Student: The target is a transglycosylase SLT domain-containing protein from an uncultured Caudovirales phage.

Target sequence: MTTPLLSLTAMLAAMTPMQRDNAEVVLLMNAIGAVESGLDYKAKGDDGKAVGAWQMHPAAWITANQWRERQGLDPIPRRRWDVPDNQRQIAKAYVMWLKARLFDEGVTKPTAEQVYLCFSMGYSGSKAIGHDMAKAPRAKADAAARVGNIYRELIK

Starting minibinder: SKEEEKEIDELVEEIQEILLGEIKEKKDIFKDTISDIIKDLKRDITQLYDPKEAIKFLKEILKAVKKQ

Backbone model:
């Protein structure tokens, strides 16, 4: 008999709103990483420019570090991407930054799919199509749907 | 104190064991995600709270997960 994730749900309910938001970002970023690389912390793509489980390019790594510094955190140099937790903290910062960008334009409760479109196409690219999966390239829309399915399965 | 740090570690470990035990038959992504959430929670509470407050908070979480 399949047991639902009742203990995780109970833990999330006992957290403060800020702690719950952080946990939800971890859930979402791992759904993204699963779709991007199968959470392969050693993956390299795009001639070595995309590194790790989230296949992040140098520009995204820079953006994530700028966000970290605004939050009072030390930047994590990309040359240390070989440490898995460094990838996780950079991916977390980047996803939080995307959610902040969406919040600032009035998307205060973005779906997992909307955040993934921003992750995959860049924030500006996704905004240009209104964050609308129906207007995204089919491969990106399919990946966004998979992210959404995984995310909802994790929180169920 | 060192005693409080040890108690925090023990509470975190117990919470993690309960959650991982509940999902023993699930895909690795569930296990990895639970571990990551717990790791980040521990990091956050030790940075934001004094040890006494962190222990109180972790005991409330443990109580919530045990009720399931």
């Amino acid at each position: 008999m399949t047991t639902p994730l009742l203990s995780l749900t109970a833990m999330l309910a006992a957290m403060t709103p800020m702690q719950r938001d952080n946990a939800e970002v971890v859930l979402l970023m791992n759904a993204i990483g699963a779709v991007e690389s199968g959470l392969d912390y050693k993956a390299k793509g795009d001639d070595g420019k995309a590194v790790g489980a989230w296949q992040m390019h140098p520009a995204a790594w820079i953006t994530a570090n700028q966000w970290r510094e605004r939050q009072g955190l030390d930047p994590i140099p990309r040359r240390r991407w070989d440490v898995p937790d460094n990838q996780r903290q950079i991916a977390k910062a980047y996803v939080m930054w995307l959610k902040a960008r969406l919040f600032d334009e009035g998307v205060t409760k973005p779906t997992a799919e909307q955040v993934y479109l921003c992750f995959s196409m860049g924030y500006s690219g996704s905004k240009a199509i209104g964050h609308d999966m129906a207007k995204a390239p089919r491969a990106k829309a399919d990946a966004a749907a998979r992210v959404g399915n995984i995310y909802r399965e994790l929180i169920k | 104190s060192k005693e409080e740090e040890k108690e925090i570690d023990e509470l975190v470990e117990e919470i993690q064991e309960i959650l991982l035990g509940e999902i023993k038959e699930k895909k690795d992504i569930f296990k990895d995600t639970i571990s990551d959430i717990i790791k980040d929670l521990k990091r956050d509470i030790t940075q934001l709270y004094d040890p006494k407050e962190a222990i109180k908070f972790l005991k409330e979480i443990l109580k919530a997960v045990k009720k399931q």

Tutor: Every structure and outcome here is computed, and none is measured in an assay.

Student: What does I18→E/I38→S/F57→V do to the binder? I18 grazes target S7, I38 rests on target M11, and F57 lies against target Q19.

Tutor: It is predicted to be severely damaging, so the starting design remains the reference. No reliable binding pose emerges. Making three nonpolar side chains polar or smaller may cost too much packing, though the effects cannot be separated.

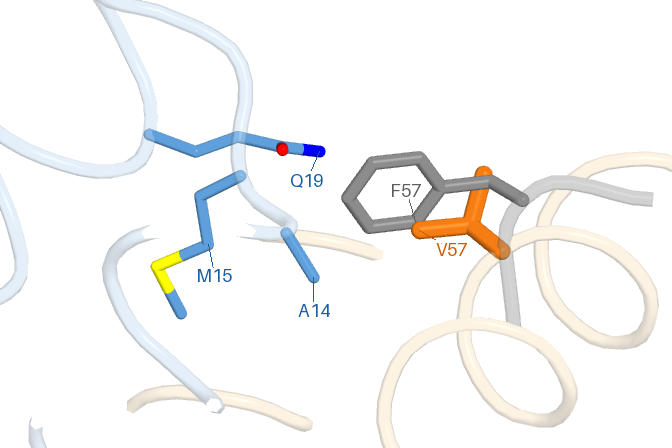
F57→V near target A14, M15 and Q19, with the old side chain gray, the new one orange and target residues blue. Only one of the repeated predictions is pictured each time, with dashes for its possible hydrogen bonds; the text goes by what most predictions agree on, which may be fewer bonds.

Student: And L19→Y/I34→M/D40→R? L19 contacts target S7, L8 and M11, and I34 meets target L8. D40 forms salt bridges with target R88 and K92 and a hydrogen bond with Q89.

Tutor: This ranks far lower, with no dependable pose. Arginine would face two positive target residues, a plausible source of repulsion, but the other changes could matter too.

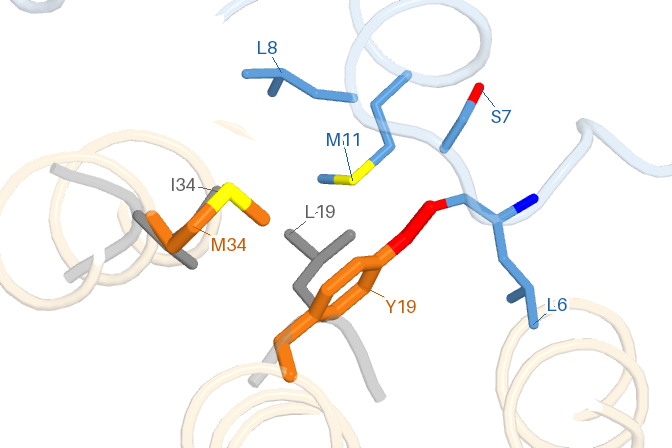
L19→Y/I34→M beside target L6, S7, L8 and M11.

Student: What about T33→H/D40→F/F57→H? Besides D40's salt bridges and F57's packing, this involves T33, which touches target L27 and hydrogen-bonds to N30.

Tutor: Expect a much weaker binder. H33 meets target N30 and L154, F40 spreads across V26, M29, R88, Q89 and K92, and H57 only skims the surface. F40's broad contact apparently cannot offset the lost polar bonds and packing elsewhere.

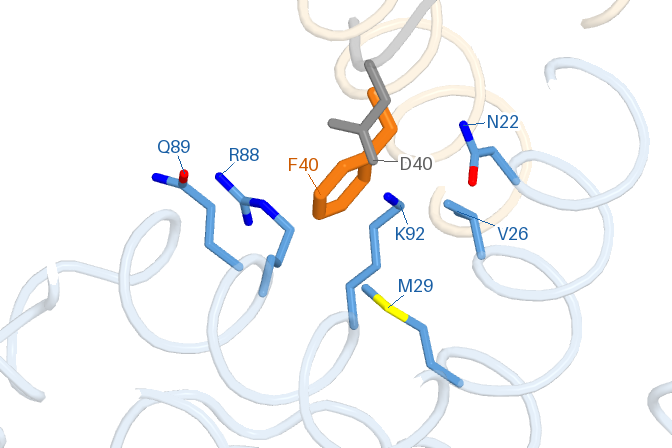
D40→F among target V26, M29, R88, Q89 and K92.

Student: How does D36→E/A64→S fare? D36 hydrogen-bonds to target N30 and pairs with R88, while A64 brushes target A10 and A14.

Tutor: It is predicted to be highly damaging. S64 still only brushes the target. E36 keeps the R88 pairing but loses N30 and approaches the target's negative D85. Binder D40 and R43 each lose a salt bridge, so the longer acid may upset this charged network.

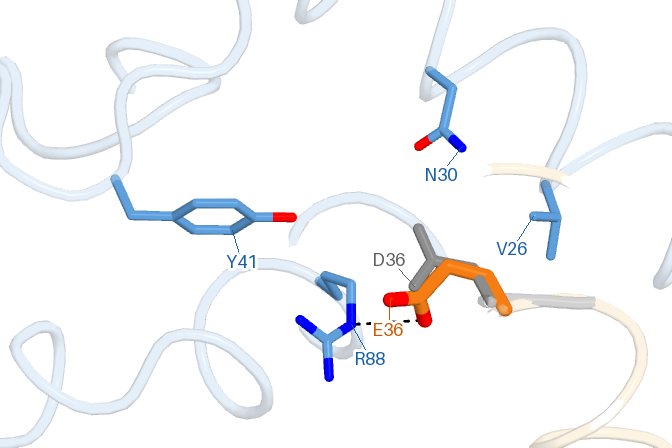
D36→E near target N30, Y41 and R88.

Student: Take I37→E/I61→V. I37 sits on target V26 and L27, and I61 on target M11.

Tutor: The variant ranks far lower, and the model cannot place it with confidence. Burying a charge against that nonpolar patch is the likeliest problem, although shortening I61 may contribute.

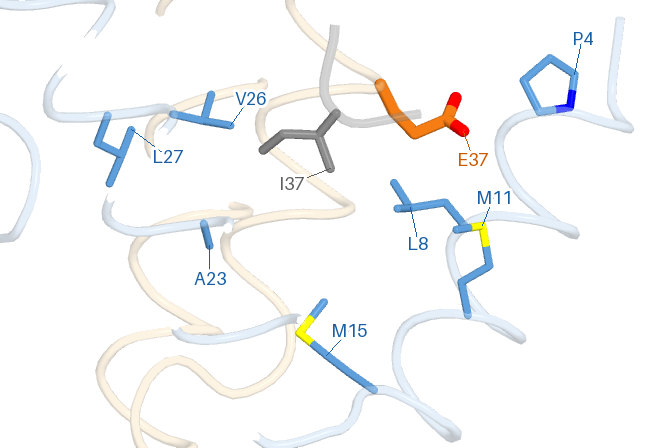
I37→E facing target A23, V26 and L27.

Student: What happens with T33→I/D36→H/I37→V? T33 and D36 both hydrogen-bond to target N30, D36 also pairs with R88, and I37 covers V26 and L27.

Tutor: This is predicted to be advantageous and becomes the reference. I33 nestles against target N30, A34 and L154. H36 hydrogen-bonds to target Y41 and packs against it and R88, while V37 keeps the old patch and adds N30. Closer packing may outweigh the lost polar bonds, but the credit is shared.

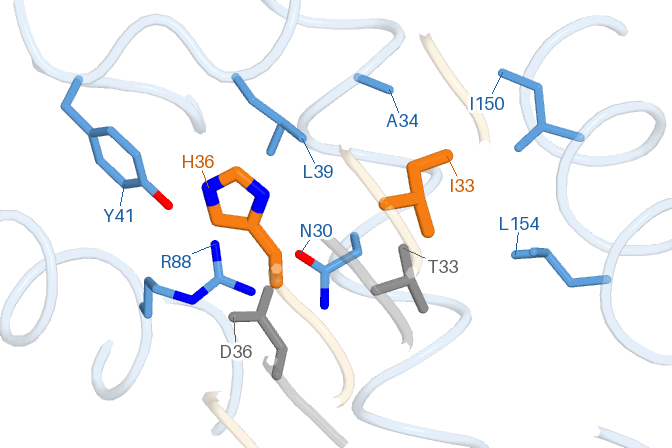
T33→I/D36→H among target N30, A34, Y41, R88 and L154.

Student: And E22→K/F57→H? In this reference, E22 lies along target L5, L6 and S7, hydrogen-bonding to the backbone of the last two. F57 just reaches target Q19.

Tutor: It ranks lower. The pose shifts, K22 only grazes target T3 and P4, and H57 makes little contact. Lysine cannot accept hydrogen bonds from backbone NH groups as glutamate can, which probably loosens an anchor.

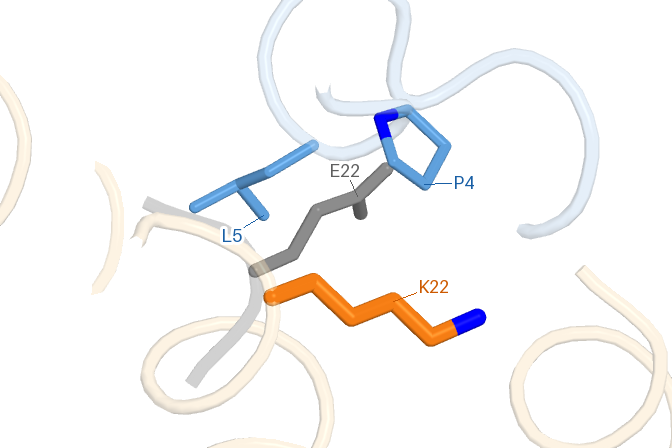
E22→K near target P4 and L5, with the old binder laid onto the new pose.

Student: How about I18→T/E22→K/D32→I? E22 holds that backbone, while I18 and D32 lightly touch target S7 and L39, respectively.

Tutor: A weaker binder is expected. I32 gains packing on target L39, but T18 has no lasting contact and K22 scarcely reaches target L5. The missing backbone bonds are again a likely cause.

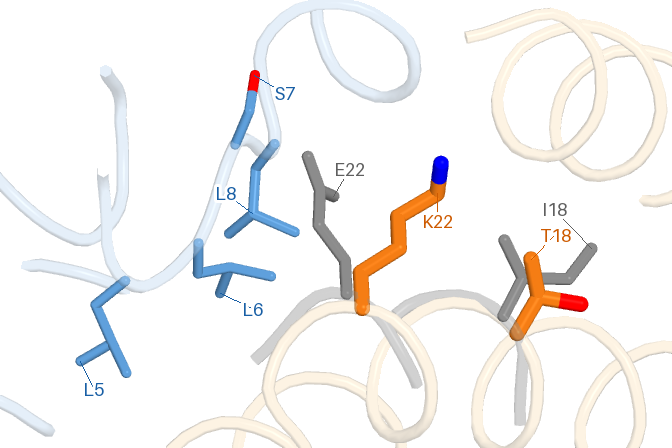
E22→K/I18→T beside target L5, L6, S7 and L8.

Student: What of I34→G/Y49→F/F57→A? I34 skims target L5, L8 and L154, and both aromatic residues skim target Q19.

Tutor: The prediction is that it is damaging. F49 settles against Q19, A57 barely reaches it, and G34 loses contact. Little direct packing disappears, so the cause may lie within the binder, since glycine tends to destabilize helices.

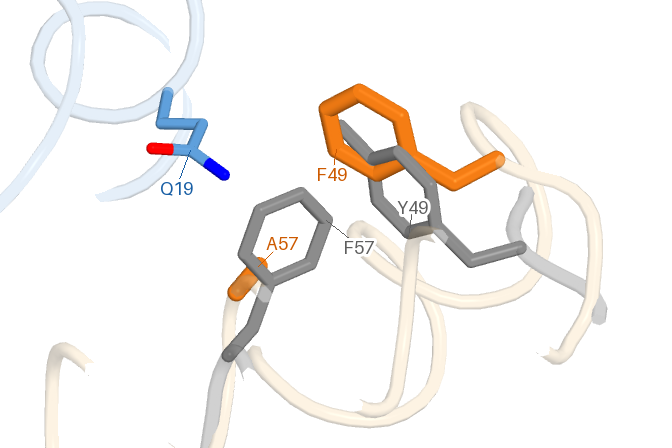
F57→A/Y49→F near target Q19.

Student: Consider I29→L/D40→E/V65→F. I29 touches target A34, and V65 touches target S7 and M11. D40 now contacts target V26, hydrogen-bonds to N30 and pairs with R88.

Tutor: That ranks far lower. L29 adds target L39, E40 switches its polar bonds to target Q89 and K92, and F65 keeps the same neighbors. Binder E22 loses packing on target L5 and L6, perhaps displaced by the bulky F65, but the contacts do not settle the cause.

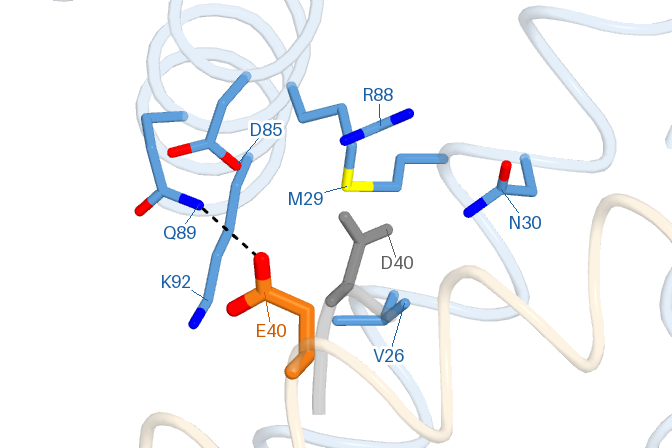
D40→E near target N30, R88, Q89 and K92.

Student: And H36→A/V37→F/R43→T? H36 engages target Y41 and R88, V37 covers V26, L27 and N30, and R43 forms a salt bridge with D85.

Tutor: It is predicted to be tolerated, ranking about level, and the reference stays. A36 and T43 hardly touch the target, while F37 extends to target L8, M11 and A23. That extra nonpolar contact may balance the losses.

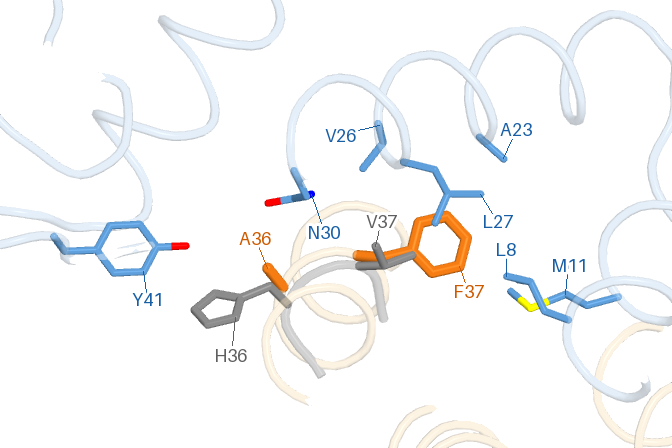
V37→F/H36→A among target L8, M11, V26, L27 and Y41.

Student: What does E22→L/D44→E do? E22 grips the backbone of target L6 and S7. D44 hydrogen-bonds to target N22 and pairs with K92.

Tutor: It is expected to be a far weaker binder, with no convincing pose. Leucine's side chain cannot hydrogen-bond, which fits the lysine results, though lengthening D44 could also hurt.

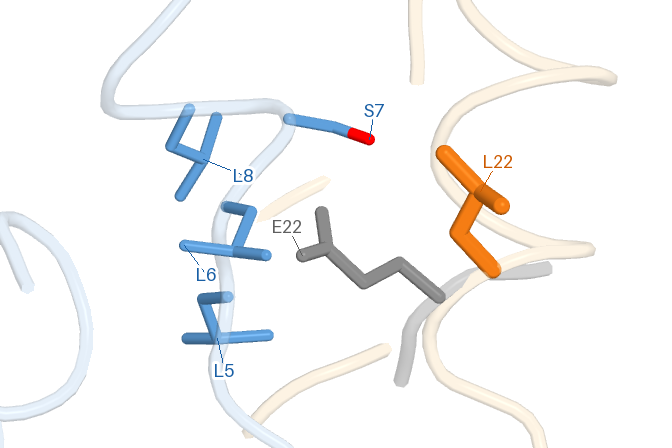
E22→L beside target L5, L6, S7 and L8.

Student: How is D28→R/I33→T? D28 has no persistent target contact, and I33 fits against target N30, A34 and L154.

Tutor: This is predicted to be very damaging, and the pose becomes uncertain. Threonine probably fills the site less well, although the charge reversal at binder position 28 cannot be excluded.

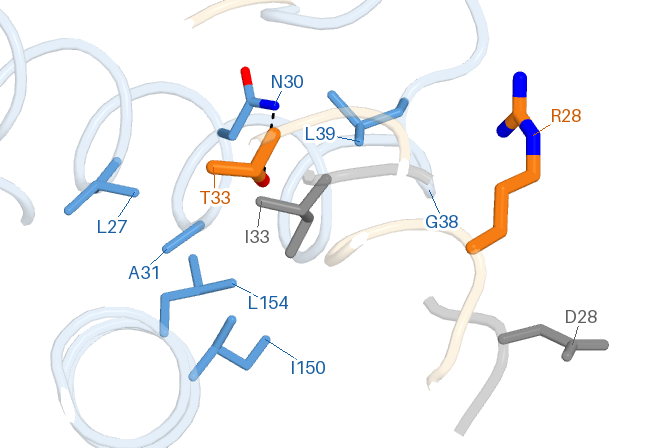
I33→T/D28→R near target N30, L39 and L154.

Student: And R43→H/D44→Q/E60→A? R43 and D44 pair with target D85 and K92, respectively, while E60 makes no regular contact.

Tutor: The variant ranks lower. H43 disengages, Q44 merely rests on target N22, and A60 brushes target A14. Losing both salt bridges with little in return is the likely reason.

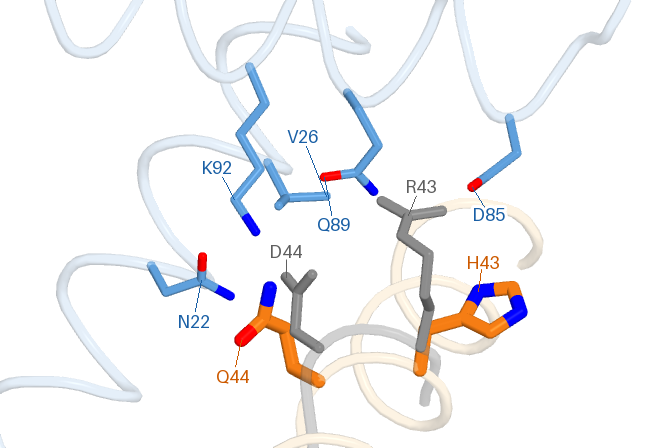
D44→Q/R43→H near target N22, D85, Q89 and K92.

Student: What about V37→L/I61→A? V37 touches target V26, L27 and N30, and I61 lies on target M11.

Tutor: It is expected to bind more weakly. L37 loses N30, and binder D40 loses its hydrogen bond there. A61 still meets M11, but with less surface. Since even phenylalanine fits at 37 in a tolerated variant, leucine's shape or the smaller A61 seems likelier than simple crowding.

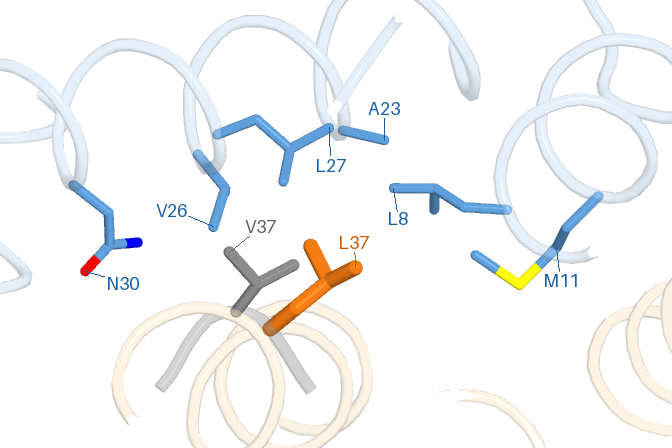
V37→L facing target V26, L27 and N30.

Student: How does D32→I/D40→E/Q68→A fare? D32 grazes target L39, D40 bonds with target N30 and R88, and Q68 rests on target L6 and A10.

Tutor: It ranks higher and takes over as the reference. I32 packs against L39, E40 bonds with target Q89 and K92, and A68 retains L6. Binder E22 adds a backbone bond to target L8. Both I32 and E40 also appear in lower-ranking variants, so their value seems to depend on the accompanying changes.

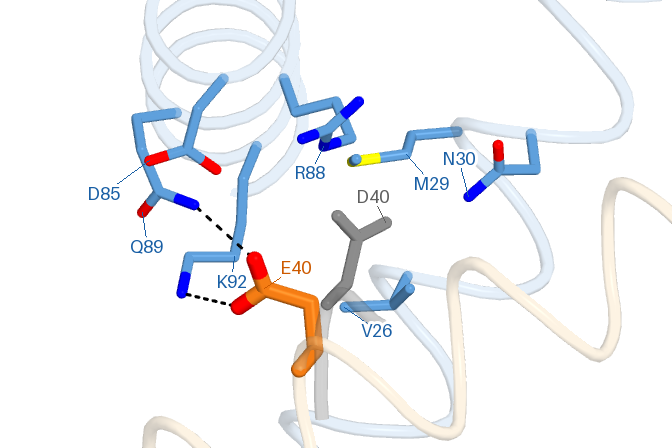
D40→E among target V26, N30, R88, Q89 and K92.

Student: And I32→T/E40→M? I32 contacts target L39. E40 touches target V26 and bonds with Q89 and K92, but sits near the negative D85.

Tutor: This is expected to be a stronger binder, and it becomes the reference. T32 keeps L39, while M40 lies across target V26, M29, R88 and K92. Methionine may gain by covering nonpolar surface and avoiding repulsion from D85. Its flexibility could suit the site better than phenylalanine's rigid ring, though neither change is tested alone.

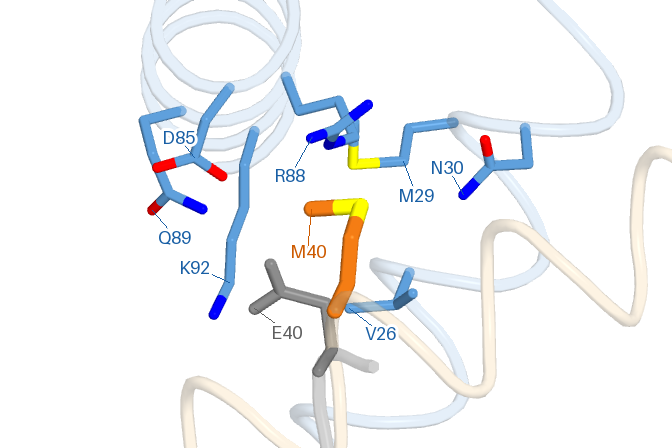
E40→M among target V26, M29, D85, R88 and K92.

Student: Which design is best overall?

Tutor: That last one, which ranks far above the start and has a confidently predicted interface. It carries D32→T/T33→I/D36→H/I37→V/D40→M/Q68→A.

Final sequence: SKEEEKEIDELVEEIQEILLGEIKEKKDIFKTIISHVIKMLKRDITQLYDPKEAIKFLKEILKAVKKA

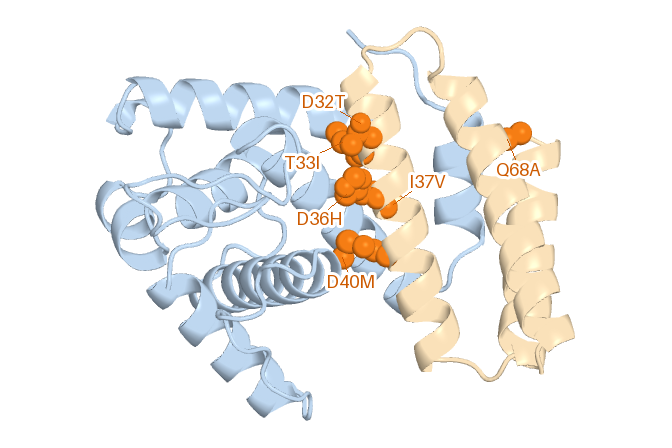
The whole final complex, with the target pale blue, the binder pale orange and side chains that differ from the start as orange spheres.

Student: So what does this target want from a binder?

Tutor: The predictions favor nonpolar packing along the binder's second helix: isoleucine at 33 against target N30 and A34, valine at 37 on V26 and L27, and methionine at 40 across V26 and M29. Binder H36 adds a hydrogen bond to target Y41, though it can be lost in a tolerated variant.

Polar anchors flank that patch. Binder E22 holds the backbone of target L6 to L8, while binder R43 and D44 pair with target D85 and K92. Binder L19, I61 and V65 cover target M11, and binder F57 meets target M15 and Q19.

The predictions argue against replacing binder E22, placing an acid at 37 or arginine at 40, restoring threonine at 33, or removing the salt bridges at 43 and 44 together. Because the changes always come in groups, each preference remains an inference.